The binder covered a patch of helix, strand and loop on a Cyanovirin-N domain-containing protein from Hypoxylaceae, where aromatic side chains lay among polar groups and exposed backbone. A 76-residue minibinder, it met this surface with its second and third helices and the loop between them. All structures and binding outcomes here were predictions drawn from modelled interfaces, not measurements.

Target sequence: MKSLTNIFVATLGVTNGLANAQGLVTNCTWQTGFMSGSFLGMYCNNNNWAEYSYDWTWLDTNLCLTNYGGKLYPYVSGSYWSTCGNCAVRGSNVNYMLTCDCLNADGHFASSNYDLNRVVWNHDGILGCFNHIGNKTEKGPF

Starting binder: EESLLEALFSDESGREEFPDLIKQLRRIRPKHRRKIIEAFAYSFKSNVAKDISDEVFSESLEEFIDYVLEILEEDQ

Structure prediction before any mutation:
Amino acid sequence: MKSLTNIFVATLGVTNGLANAQGLVTNCTWQTGFMSGSFLGMYCNNNNWAEYSYDWTWLDTNLCLTNYGGKLYPYVSGSYWSTCGNCAVRGSNVNYMLTCDCLNADGHFASSNYDLNRVVWNHDGILGCFNHIGNKTEKGPF
Amino acid sequence: EESLLEALFSDESGREEFPDLIKQLRRIRPKHRRKIIEAFAYSFKSNVAKDISDEVFSESLEEFIDYVLEILEEDQ
Repeated sequence: MKSLTNIFVATLGVTNGLANAQGLVTNCTWQTGFMSGSFLGMYCNNNNWAEYSYDWTWLDTNLCLTNYGGKLYPYVSGSYWSTCGNCAVRGSNVNYMLTCDCLNADGHFASSNYDLNRVVWNHDGILGCFNHIGNKTEKGPF
Repeated sequence: EESLLEALFSDESGREEFPDLIKQLRRIRPKHRRKIIEAFAYSFKSNVAKDISDEVFSESLEEFIDYVLEILEEDQ
């Protein structure tokens, strides 16, 4: 008796997460973003304007991207960090570019970039991607 | 080696991003501004000014924070 009903609940949960995603640059201080290993961190608006305007949040970007033939590509738990390195992030009010050197099909490292704003979202001060939710702390790791 | 302020204004992306940072800081409560300014400095070093040594960064960080806070106070 668990077939269709449980499937619909699980599907709605995943679909609801995707339907609520907004790009990170909208409600985060993308200017504060940096990488610590595969983790992307920044201050994001937590919708608590009276108490905390911004929380520090961490998201493991391995959960968001894969390396497909030397190119960064959005894929749930794609683990791009195992074959990419020398990564850096740069944002604007409209995009948030991750640039890495990624191992390609020829066995060489090639520069690749991807707009994280297309895959990473902010919900109530926490970064996430797909069905993965990051964490938050009161202060950055400084 | 350049200080953090010198590196910021010698870099085209730093010059382009800084006015937007100031605009964003004006929209947040003053008590939260220092932590965001500090985080920006670490972000800029990590992503753009990688050649600044940890020693130079540490020595110029407070100067940078004070510079930004002074700009915000002048506009009040």

Each mutant carried substitutions in the binder and was compared with the current lead, initially the starting design.

## Mutant 1: F18->L

F18->L was predicted to strengthen binding and became the current lead. Neither side chain at this helix 2 position touched the target consistently, so the contacts did not explain the gain.

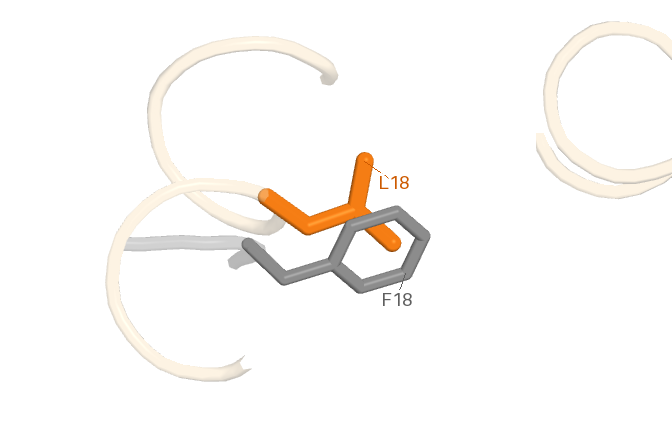
F18->L, with the old side chain gray and the new one orange; target residues, blue in close-ups, were too distant to draw. Dashes in these pictures mark polar contacts in a single prediction; a bond that most other predictions lack is treated as absent in the text.

## Mutant 2: D20->H/L21->T

D20->H/L21->T was predicted to weaken binding and was dropped. In helix 2, H20 touched target N93 without the hydrogen bond D20 had made, while T21 kept contact with target Q31 and added a hydrogen bond. Binder E38 also lost contact with target F142. The new bond may not have repaid these losses, but neither substitution was tested alone.

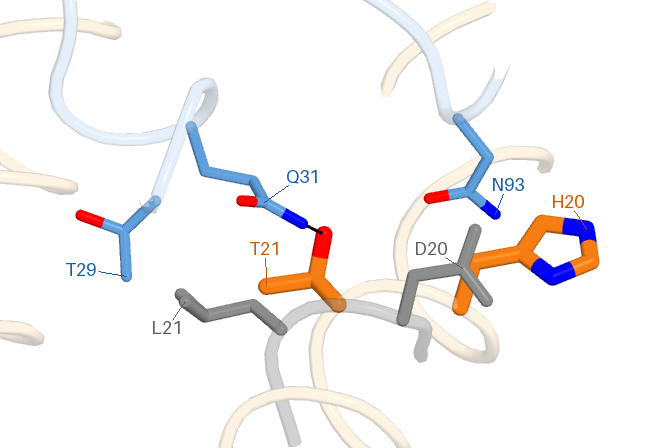
D20->H/L21->T beside target T29, Q31 and N93.

## Mutant 3: S43->L

S43->L was strongly disfavored by the calculation and was discarded. S43, in helix 3, had hydrogen-bonded to the backbone of target Q31 and G33 while lying against T32 and F34. The mutant could not be placed reliably. Leucine lacks a hydroxyl and probably needed more room than this close approach allowed.

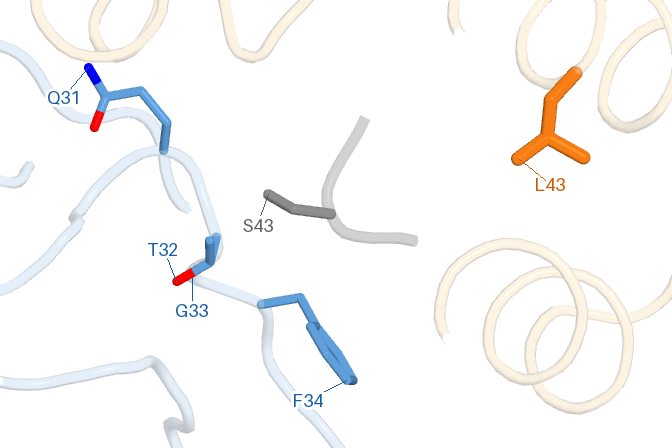
S43->L laid onto the earlier design's pose, with target Q31, T32, G33 and F34.

## Mutant 4: F40->S/S43->M

With F40->S/S43->M, the modelled interaction got much weaker, and the current lead stood. No dependable binding arrangement emerged. The pair removed both the helix 3 ring that had rested against target Q31 and the hydroxyl that had bonded to the target backbone. Losing S43 might have sufficed, though the share due to F40->S was unknown.

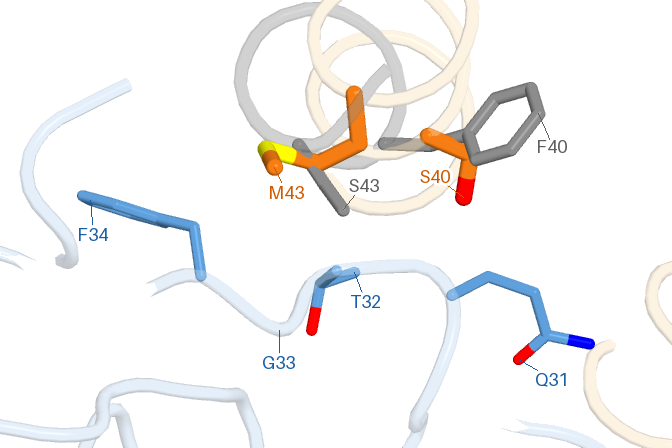
F40->S/S43->M near target Q31, T32, G33 and F34.

## Mutant 5: S43->F

S43->F was predicted to destabilize the complex greatly and was rejected. The binder's placement was again uncertain. Aromatic, branched and flexible hydrophobic replacements had now fared alike, suggesting that this position needed serine's small size, its hydrogen bonds to the target backbone, or both.

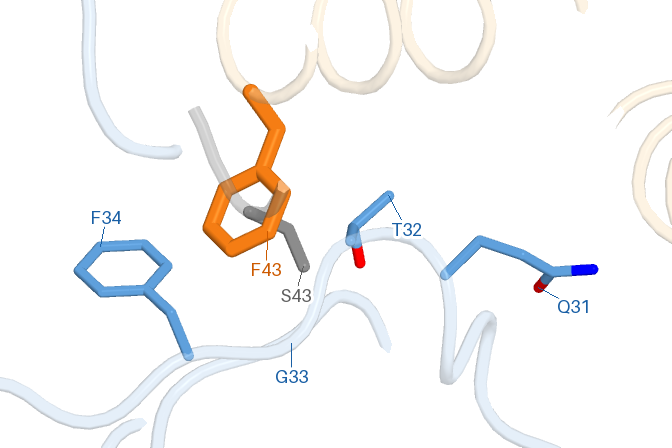
S43->F with target Q31, T32, G33 and F34.

## Mutant 6: E17->Q

E17->Q was predicted to stabilize the complex and joined L18 in the current lead. In helix 2, E17 had touched target W30; Q17 lay against both W30 and Q31. A neutral amide of similar length may have been easier than a carboxylate to shield from water beside the tryptophan ring.

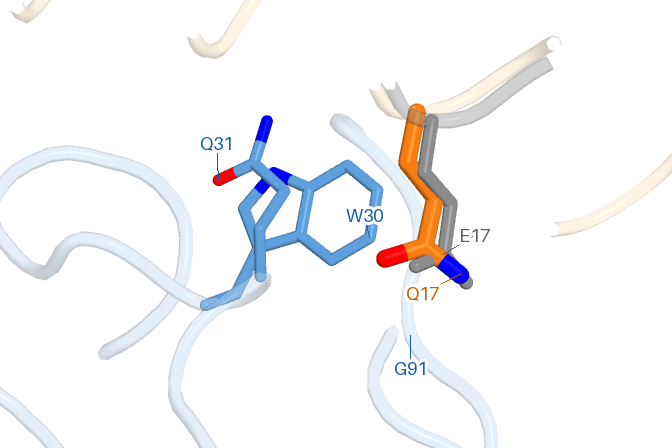
E17->Q beside target W30, Q31 and G91.

## Mutant 7: H32->Q/S46->Q

The calculation favored H32->Q/S46->Q, and both helix 3 substitutions were carried forward. H32 had only grazed target E51 and S53, whereas Q32 settled against S53 and Y54 and hydrogen-bonded to the Y54 backbone. Q46 kept serine's contact with target F34 and also reached M35, bonding to its backbone.

Elsewhere, binder R29 gained a backbone-to-backbone hydrogen bond with target Y52, while binder K31 lost a salt bridge to target E51 and binder K35 lost contact with target Y43. Glutamine's reach and amide plausibly suited the exposed backbone, but neither substitution could be credited separately.

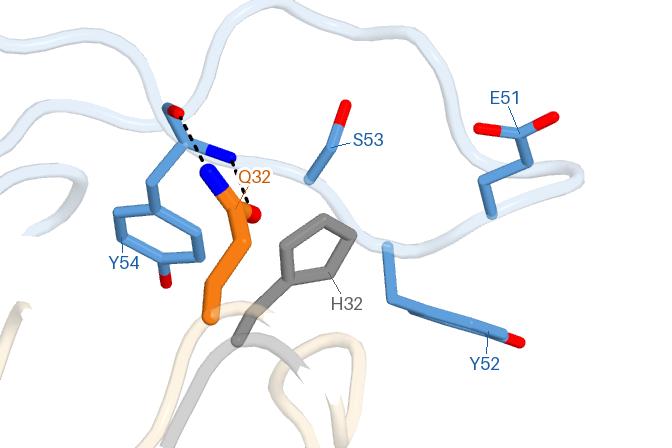
H32->Q with target E51, Y52, S53 and Y54.

## Mutant 8: L21->E

L21->E was predicted to weaken binding sharply and was not kept. The binder shifted, leaving E21 against target T5 instead of Q31. Along helix 2, Q17 lost contact with target W30, and D20 and Q24 lost hydrogen bonds to target N93 and T29, respectively. A charge was probably hard to accommodate where leucine had packed.

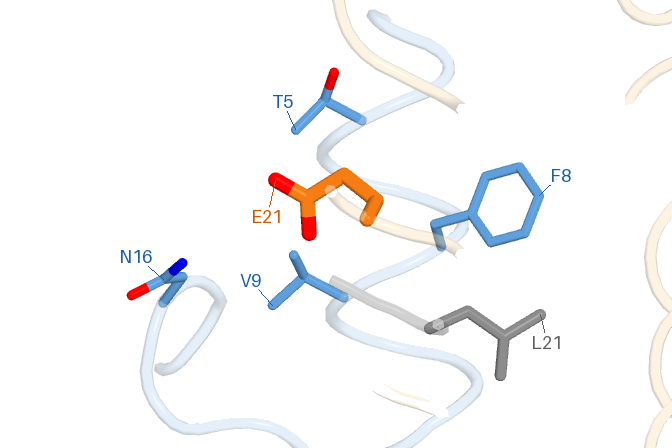
L21->E, with the old binder laid onto the new pose near target T5, F8, V9 and N16.

## Mutant 9: S13->E/Y67->F

S13->E/Y67->F left predicted binding about the same and was not adopted. In helix 2, S13 had brushed target R90, while E13 lay against it and formed a salt bridge. Position 67, in helix 4, had no lasting target contact with either ring. The charge pair may have been too exposed to water to add much.

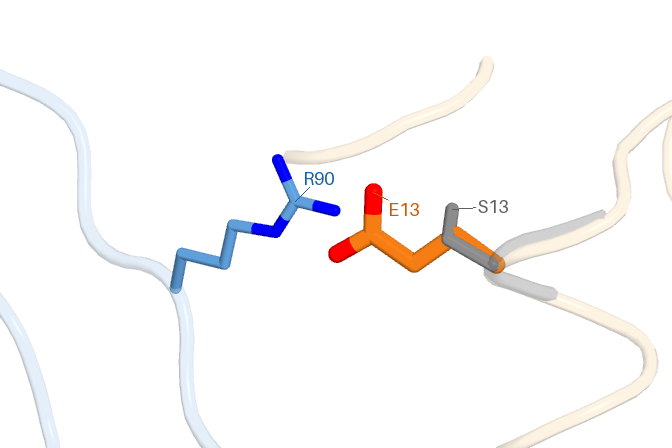
S13->E beside target R90.

## Mutant 10: K23->Q

The calculation was essentially indifferent to K23->Q, so K23 stayed. Neither residue at this helix 2 position engaged the target steadily, consistent with the charge mattering little to the interface.

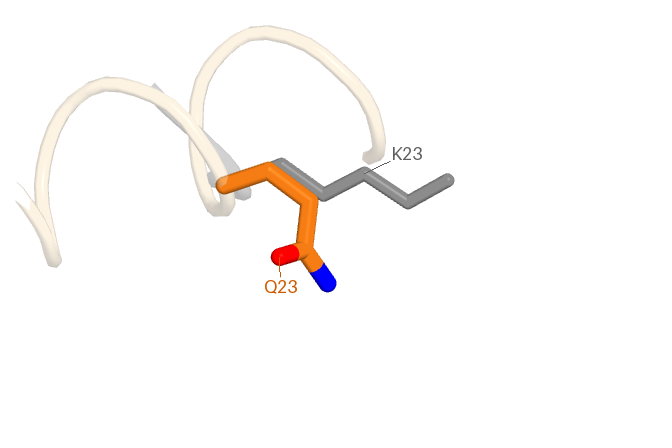
K23->Q, with no target residue near enough to draw.

## Mutant 11: F9->L

F9->L left the modelled interaction about as strong and was set aside. This helix 1 position made no persistent target contact before or after. Binder Q46 nevertheless lost its contact with target F34 and its hydrogen bond to the M35 backbone, suggesting that these were not indispensable.

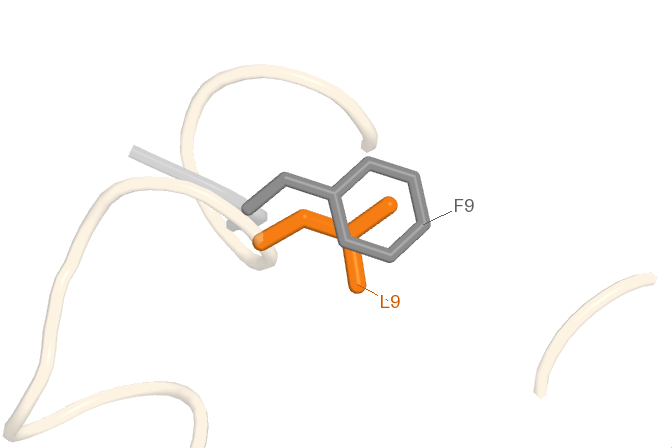
F9->L, with no target residue within drawing distance.

## Mutant 12: F40->Q/Q46->W

F40->Q/Q46->W was predicted to destabilize the complex severely and was dropped. Q40 still touched target Q31. W46 kept the contact with target F34 and the bond to the M35 backbone, but no longer packed against M35. Binder R29 also lost its backbone bond to target Y52. Losing one ring or accommodating the other could have been costly; these modest contact changes did not settle which.

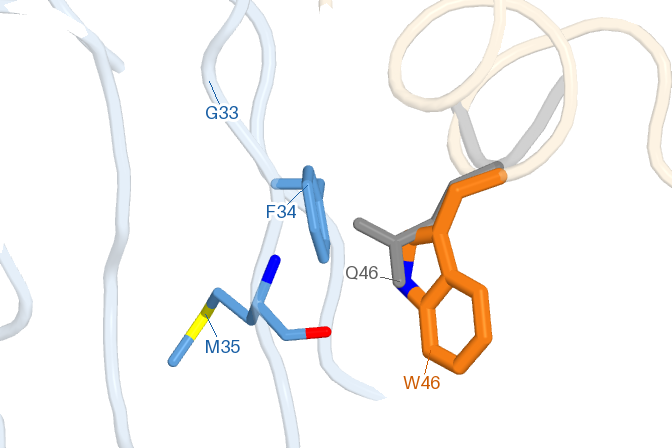
Q46->W with target G33, F34 and M35.

## Mutant 13: I36->L/N47->V

The modelled interaction got far weaker with I36->L/N47->V, and neither helix 3 substitution was retained. L36 touched target Y43, as isoleucine had. V47 exchanged asparagine's hydrogen bond to the target G33 backbone for contact with V89. Binder R27 gained contact with target Y52, but binder R29 and Q46 lost their bonds to the target backbone. Altered side-chain branching may have changed how the helix sat.

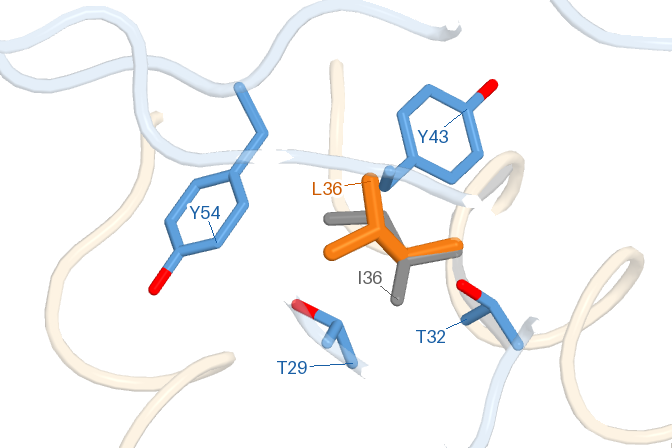
I36->L among target T29, T32, Y43 and Y54.

## Mutant 14: R29->M/N47->M

R29->M/N47->M made no clear difference to predicted binding, and the current lead stayed. In the binder's loop, M29 gave up the salt bridge to target E51 and the contact with S53, but still touched E51 and kept the backbone bond to Y52. M47, like V47, traded the bond to target G33 for contact with V89. That trade alone therefore seemed unlikely to explain mutant 13, although the two methionines might have offset each other.

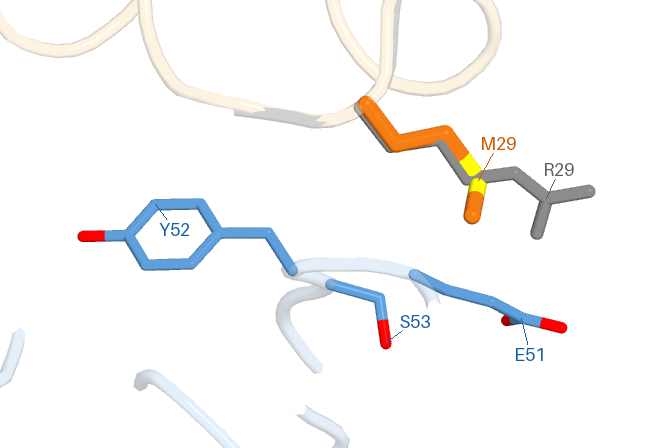
R29->M beside target E51, Y52 and S53.

## Mutant 15: R29->F/F40->L

R29->F/F40->L was heavily disfavored by the calculation and was discarded. F29 only skimmed target E51 and Y52, losing both the salt bridge and the backbone bond. L40 still met target Q31, but binder Q24 lost its packing against target T29 and its hydrogen bonds to T29 and Q31. A rigid ring may have fitted the loop less well than flexible arginine or methionine, though replacing F40 could equally have been responsible.

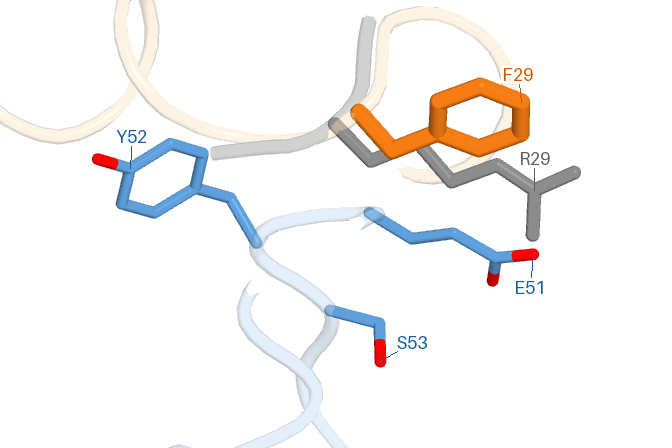
R29->F near target E51, Y52 and S53.

## Mutant 16: Q24->T/A39->W

Q24->T/A39->W was predicted to weaken binding greatly and was rejected. The model found no trustworthy placement. Q24 had hydrogen-bonded from helix 2 to target T29 and Q31, while A39, in helix 3, had fitted against target T32 and Y43. Threonine may have been too short, tryptophan too bulky, or both.

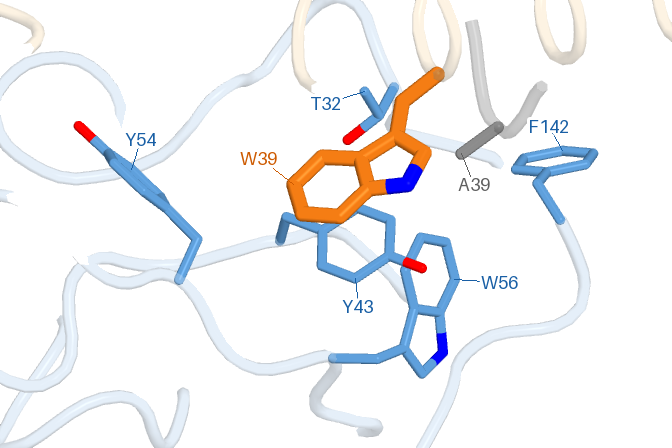
A39->W among target T32, Y43, Y54, W56 and F142.

## The resulting design

Mutant 7 was the best design overall. It carried E17->Q/F18->L/H32->Q/S46->Q and was predicted to bind far more strongly than the start.

Final binder: EESLLEALFSDESGREQLPDLIKQLRRIRPKQRRKIIEAFAYSFKQNVAKDISDEVFSESLEEFIDYVLEILEEDQ

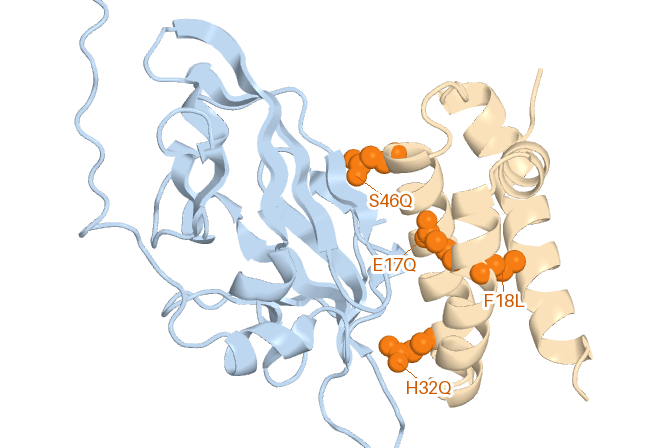
The whole final complex, with the target pale blue, the binder pale orange and side chains that differ from the start as orange spheres.

## What the target wanted

The predictions favored polar side chains that reached the target's backbone. The clearest case was the binder's small S43, bonded to target Q31 and G33. Binder Q32 and Q46, favored as a pair, extended this pattern to target Y54 and M35. On helix 2, the calculation preferred neutral Q17 beside target W30, hydrophobic L21 against target Q31 and, for unclear reasons, L18.

Evidence from paired substitutions supported keeping the binder's hydrogen-bonding D20 and Q24, branched I36, small A39 and aromatic F40, along with the loop's backbone bond to target Y52. Methionines were tolerated together at binder positions 29 and 47. The predictions argued most directly against a bulky hydrophobic residue at binder position 43 or a negative charge at 21. Every replacement of F40 was also strongly disfavored, though always alongside another substitution.